Engineer: The target is the vWA-MoxR associated protein middle region 9 domain-containing protein from Microcystis.

Target sequence: MGDRKSKSKKPSDLNESDFLGIVMQLVIKVDNKGLSDIQKILVNGFRQDLTYDEIAEKNYLNSENLRKEANKKLFPLISKALTEAMKTPIKVQKTNFITLIEHWNAIDNKGISVENSFVKSKTKIDI

Starting minibinder: MLTEEEVREIMEDFGKAYYKNQGEILKKAKEEGEDVEEVYNSYKRFFESAWKILQKQLEEAKKEN

This is the structural model for those sequences.
């Protein structure tokens, strides 16, 4: 039984903290700094299907600054990471962000795109 | 290690999600003023790459019977 309001927008079984962790795992592969605090707020807000105005209100931030941060920094960063992971040009925007991450996670989390279980164990220890 | 059944289930889910999500993603991209053609093409390229990966995994799973 799913959410009765936003059928087309809900990720499958991922909760907010799991989704953020997945995005962070993807990003660290192309930028060792990971996500900034503002970028984490954006990811969590997008996971909840919030508008920029709603994210801004909830977090006492400016909506236009959030939009600029997403478009100028967060989405290009995720685009770079997905392009590297999938070996094809991918441009992430607000409307395809959740779906692309869910699809990548389904492949990566089940070990399909990464055959080296040793690398996964080593990465777990290093973190 | 994924079994043949697990890989087929993932492939079926991806195929269904791809067709279901196309219309919704394009509609929202237009509403948000995003570059609709690029949003569509990125989603398509992702799916094609993912499908190739899944096809290889399916063939490997068949060999491990």
């Amino acid at each position: 039984m799913g959410d009765r309001k936003s059928k087309s927008k809900k990720p499958s079984d991922l909760n907010e903290s799991d989704f953020l962790g997945i995005v962070m795992q993807l990003v660290i592969k192309v930028d060792n700094k990971g996500l900034s605090d503002i970028q984490k707020i954006l990811v969590n807000g997008f996971r909840q299907d919030l508008t920029y105005d709603e994210i801004a209100e909830k977090n006492y931030l400016n909506s236009e600054n959030l939009r600029k941060e997403a478009n100028k920094k967060l989405f290009p960063l995720i685009s770079k990471a997905l392009t590297e992971a999938m070996k094809t040009p991918i441009k992430v925007q607000k409307t395809n962000f959740i779906t692309l991450i869910e699809h990548w996670n389904a492949i990566d989390n089940k070990g399909i795109s990464v055959e080296n279980s040793f690398v996964k164990s080593k990465t777990k220890i290093d973190i | 290690m994924l079994t043949e059944e697990e890989v087929r289930e993932i492939m079926e889910d991806f195929g269904k999600a791809y067709y279901k999500n196309q219309g919704e993603i394009l509609k929202k991209a237009k509403e948000e003023g995003e570059d609709v053609e690029e949003v569509y093409n990125s989603y398509k390229r992702f799916f094609e790459s993912a499908w190739k990966i899944l096809q290889k995994q399916l063939e490997e799973a068949k060999k491990e019977n």

Analyst: All structures and binding outcomes here come from computer prediction, not measurement.

Engineer: Would swapping binder Ile10 to Phe make binding worse or better?

Analyst: Better, by prediction, so this mutant becomes the running best. On the binder's first helix, Ile10 meets only target Lys110. Phe also reaches Ala106, Ile107 and Ile112 as the binder repositions, so the ring probably covers this largely hydrophobic patch more fully.

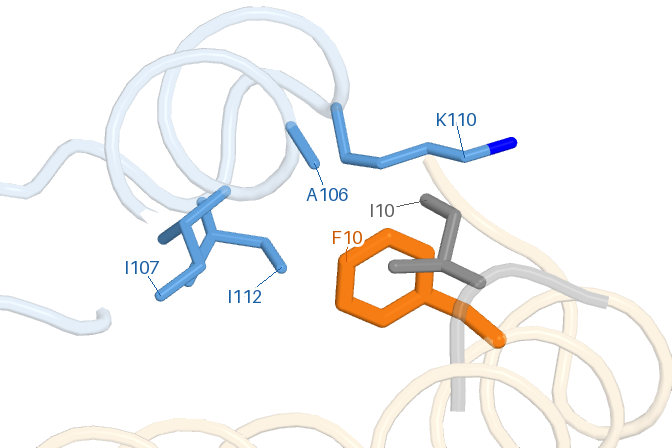
Ile10 to Phe, with the old side chain gray, the new one orange, and target Ala106, Ile107, Lys110 and Ile112 blue. Each close-up shows one of several predicted models, with close polar atoms joined by dashes; the text goes by what most predictions agree on, which may be fewer bonds.

Engineer: What is the net effect of Ser42 to Phe, on the second helix?

Analyst: A predicted loss in binding. Ser hydrogen-bonds to the backbone of target Lys91. Phe rests against Ile90 and Lys91 without that bond, and several contacts elsewhere disappear. A small polar group seems better suited to this loop.

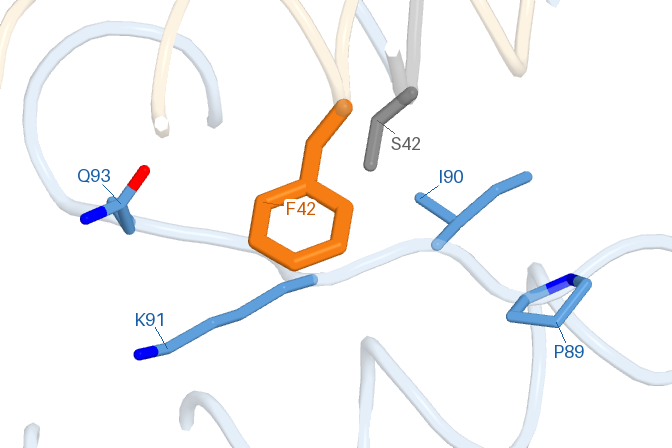
Ser42 to Phe, beside target Pro89, Ile90, Lys91 and Gln93.

Engineer: Explain what Ala50 to Gln does.

Analyst: It severely impairs predicted binding. Ala50, on the second helix, just grazes target Met86 and Ile107. The mutant cannot be placed reliably, but a longer, polar side chain may crowd that nonpolar spot.

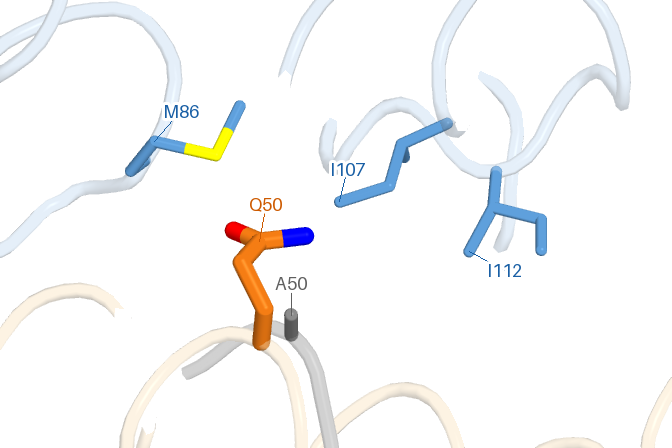
Ala50 to Gln, near target Met86, Ile107 and Ile112.

Engineer: Would Phe10 to Gly, Asp35 to Val, Tyr43 to Gln and Phe46 to Ile be worse or better?

Analyst: Far worse, with no dependable predicted complex. The mutant gives up the Phe10 ring, Tyr43's ring against target His103, and the Phe46 ring nestled among target Met86, Ile90, Leu100, His103, Trp104 and Ile107. Losing so much aromatic surface is a plausible cause, though no swap is isolated.

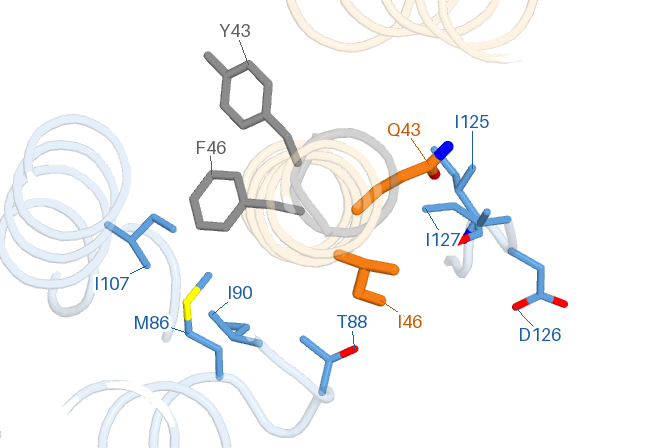
Phe46 to Ile and Tyr43 to Gln, with target residues including Met86, Thr88, Ile90 and Ile107.

Engineer: What is the net effect of Ile25 to Val, Lys28 to His, Glu38 to Arg and Ala50 to Leu?

Analyst: A large predicted loss. The original Ile25, Lys28 and Glu38 touch the target between Lys91 and Thr99, but the mutant's placement is too uncertain for comparison. Enlarging Ala50 is again suspect, although the other swaps could contribute.

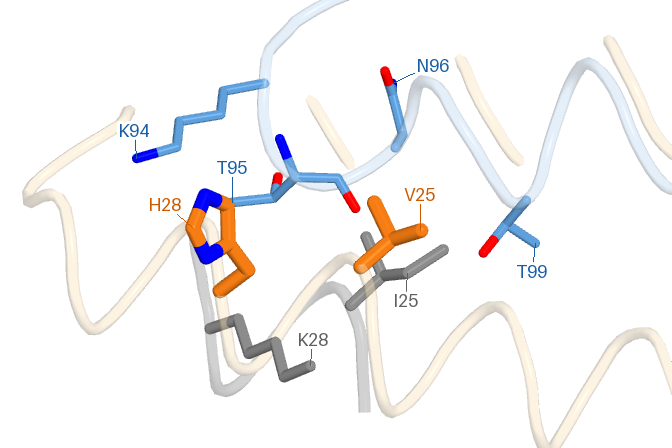
Ile25 to Val and Lys28 to His, overlaid on the earlier complex near target Lys94, Thr95, Asn96 and Thr99.

Engineer: Explain what Ala17 to Val, Lys28 to Gly, Glu34 to Ser and Leu54 to Phe do.

Analyst: They impair modelled binding. The binder shifts, with Val17 meeting target His103 and Phe54 reaching target Ile107. However, Gly28 nearly loses target Thr95, and Ser34, in the loop between the binder's helices, lacks Glu's hydrogen bonds to target Lys94 and Thr95. Those losses may outweigh the added packing.

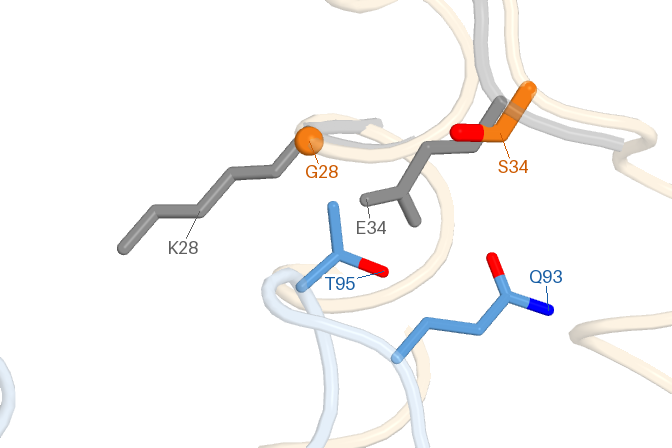
Glu34 to Ser and Lys28 to Gly near target Gln93 and Thr95, with the old binder overlaid on the new placement.

Engineer: Would Glu32 to Thr, Glu38 to His and Arg45 to Met make it worse or better?

Analyst: Worse, in the prediction. Met45 still touches target Pro89 but cannot reproduce Arg's hydrogen bond to its backbone, while the shorter Thr32 scarcely reaches target Thr95. Either loss could matter.

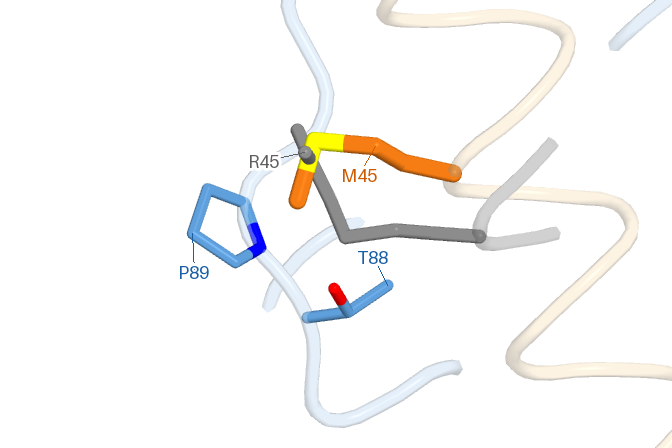
Arg45 to Met, beside target Thr88 and Pro89.

Engineer: What is the net effect of Leu2 to Lys, Glu38 to Asp and Gln57 to Ile?

Analyst: A computed loss. Asp38 gains a salt bridge to target Lys91, but binder position 2 lets go of target Lys110, and Leu54 loses target Ile112. The new charge pair apparently does not repay that packing.

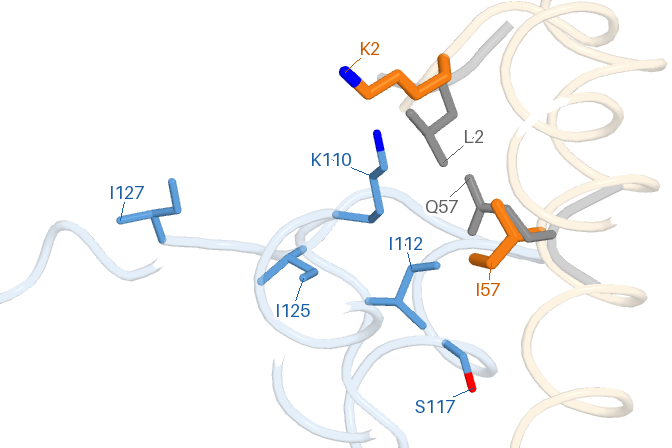
Gln57 to Ile and Leu2 to Lys, with target residues including Lys110, Ile112 and Ser117.

Engineer: Explain what Phe10 to Ile, Ile25 to Leu, Tyr43 to Lys and Gln57 to Arg do.

Analyst: They leave predicted binding about unchanged, so the running best stays. Ile10 loses target Ala106 and Ile107, and Lys43 loses target Leu100 and His103. Arg57 newly touches target Ile112 and hydrogen-bonds to the Gly111 backbone, which, with gains elsewhere, may compensate.

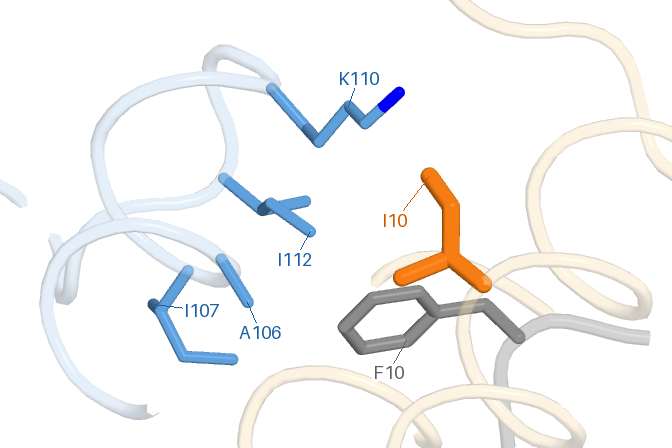
Phe10 to Ile, facing target Ala106, Ile107, Lys110 and Ile112.

Engineer: Would Phe10 to Ile with Asn21 to Ser, Ser49 to Ala and Gln55 to Glu be worse or better?

Analyst: Worse, as modelled. Ile10 retains only target Lys110, while Ser21 and Ala49 give up hydrogen bonds to target His103 and Met86, respectively. No new contact appears to offset this.

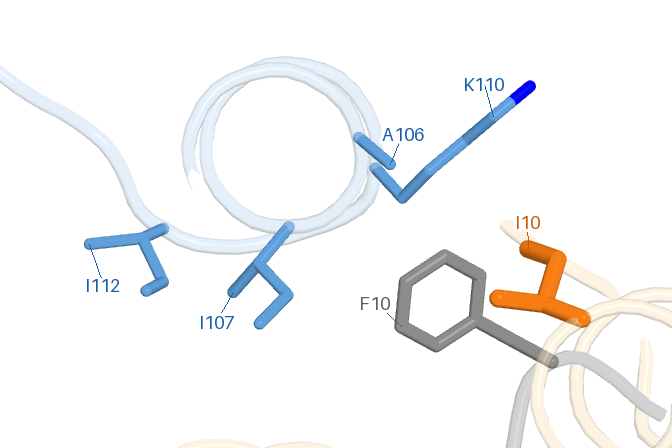
Phe10 to Ile, among target Ala106, Ile107, Lys110 and Ile112.

Engineer: What is the net effect of Ser49 to Ala alone?

Analyst: Essentially none is predicted, and the swap is not kept. Ala loses the hydrogen bond to target Met86's backbone but lies against Met86 and Thr88. That bond seems dispensable, suggesting the previous mutant suffers from its other swaps.

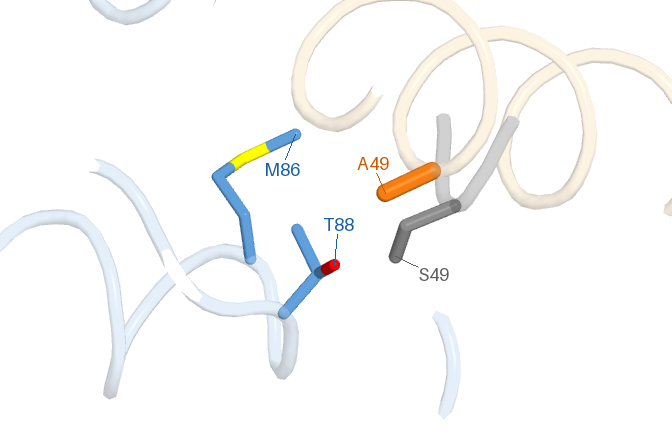
Ser49 to Ala, beside target Met86 and Thr88.

Engineer: Explain what Ile25 to Thr, Lys28 to Arg and Gln57 to Ala do.

Analyst: They enhance predicted binding, giving a new running best. Arg28, on the first helix, forms a salt bridge with target Asp49, despite nearing the positive Lys94. Thr25 trades target Thr99 for Thr95, and Ala57 settles against target Ile112, where Gln has no lasting contact. The credit cannot be divided among them.

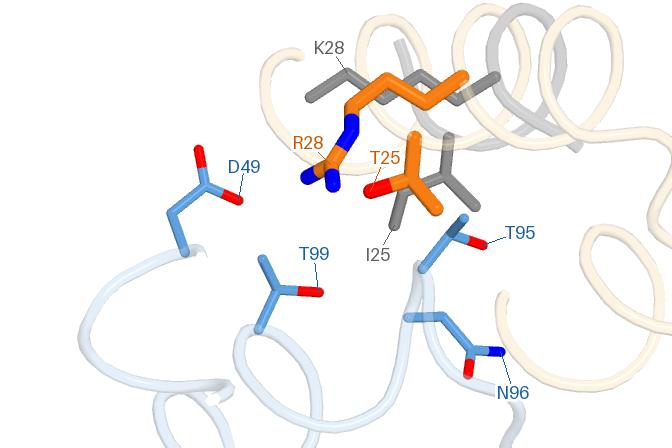
Ile25 to Thr and Lys28 to Arg, with target Asp49, Thr95, Asn96 and Thr99.

Engineer: Would Tyr18 to Phe make it worse or better?

Analyst: Better, by prediction, and the swap carries forward. This first-helix ring keeps target His103 and adds Leu100. Removing the hydroxyl probably suits that hydrophobic neighbor.

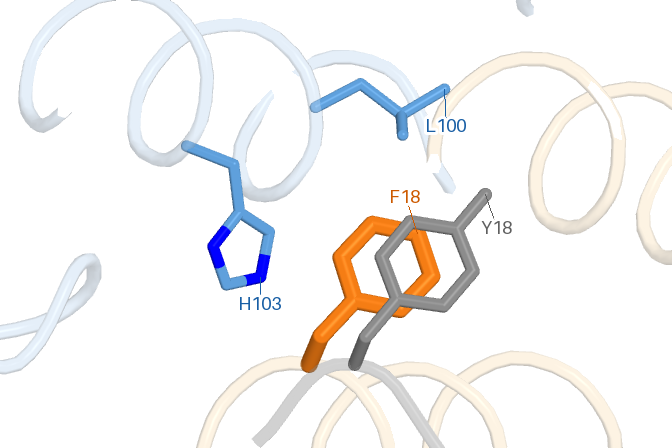
Tyr18 to Phe, beside target Leu100 and His103.

Engineer: What is the net effect of Leu2 to Gln, Glu34 to Ser and Ile53 to Trp?

Analyst: A large predicted loss. Ser34 again forfeits the hydrogen bonds to target Lys94 and Thr95. Gln2 and Trp53 both leave target Ile112, the former bonding to the Lys110 backbone and the latter meeting Met86 and Ser113. Both ends of the interface may suffer.

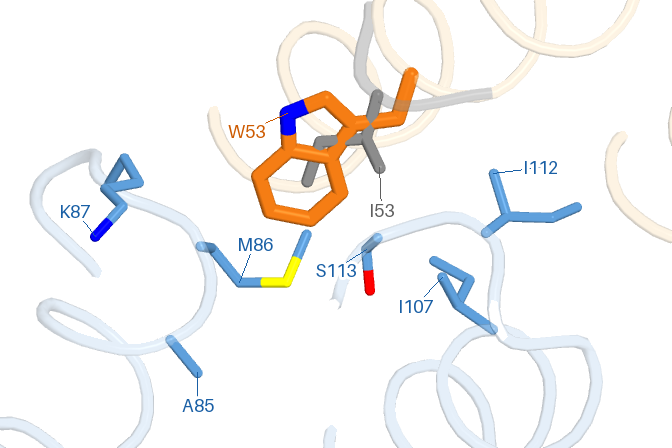
Ile53 to Trp, with target residues including Met86, Ile107, Ile112 and Ser113.

Engineer: Explain what Ile53 to Leu does.

Analyst: It leaves expected binding about the same, so Ile stays. This second-helix position exchanges target Ile112 for Ser113 and Val114, apparently an even trade for a similarly sized hydrophobic side chain.

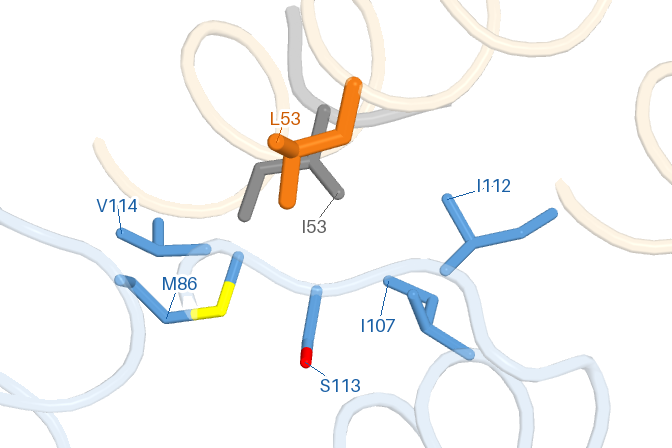
Ile53 to Leu, near target Met86, Ile107, Ile112, Ser113 and Val114.

Engineer: Would Met1 to Ser, Ala17 to Ser, Asn21 to Ala and Tyr43 to Gly be worse or better?

Analyst: Better, as computed, making this the running best. Ser17 hydrogen-bonds to target His103 in place of Asn21, while Ala21 keeps target Thr99 and Phe18 gains it. Gly43 loses all of Tyr's contacts, so the contacts alone do not explain the gain, and no swap is isolated.

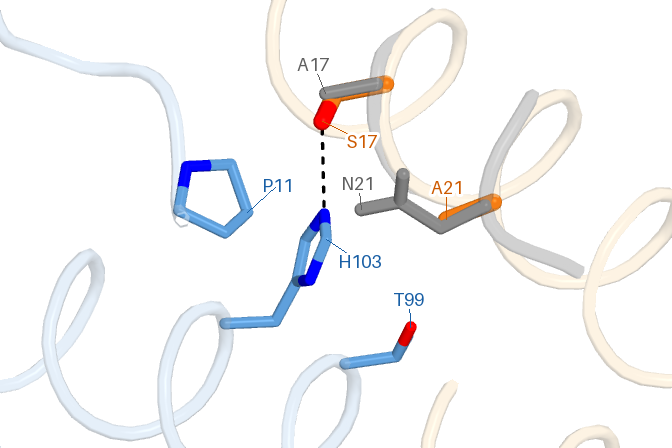
Asn21 to Ala and Ala17 to Ser, with target Pro11, Thr99 and His103.

Engineer: Which design is best overall?

Analyst: That mutant, which also carries Phe10, Phe18, Thr25, Arg28 and Ala57. It is predicted to bind far better than the start, with a confidently modelled interface.

Final sequence: SLTEEEVREFMEDFGKSFYKAQGETLKRAKEEGEDVEEVYNSGKRFFESAWKILQKALEEAKKEN

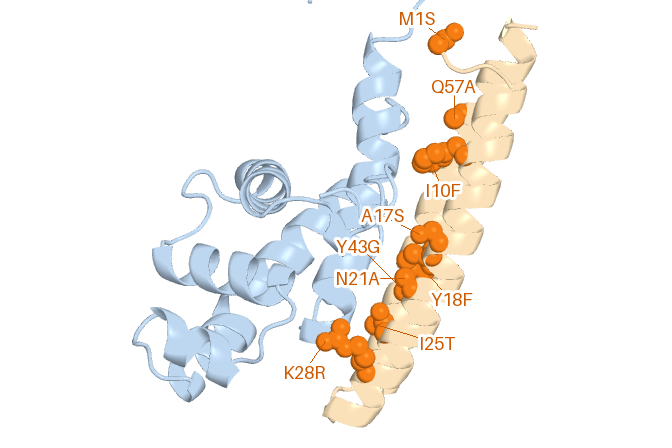
The final complex, with the target pale blue, the binder pale orange and side chains that differ from the start as orange spheres.

Engineer: What does this target want from a binder?

Analyst: The predictions favor aromatic rings along the target helix from Leu100 to Lys110. Single swaps support binder Phe10 and Phe18, while the case for Phe14 and Phe46 rests mainly on contacts. Nonpolar side chains at binder positions 2, 53, 54 and 57 surround target Ile112.

They also favor polar groups that bond to the target's backbone: binder Ser42 and, judging from combined swaps, Glu34 and Arg45. Ser17 and Arg28 arrive in favorable combinations, though Arg28's salt bridge is absent from the final model. Tyr43 and the Ser49 hydroxyl appear expendable.

The predictions argue against bulk at binder positions 42 and 50, shortening Glu34, making Leu2 polar, or removing several interface rings together.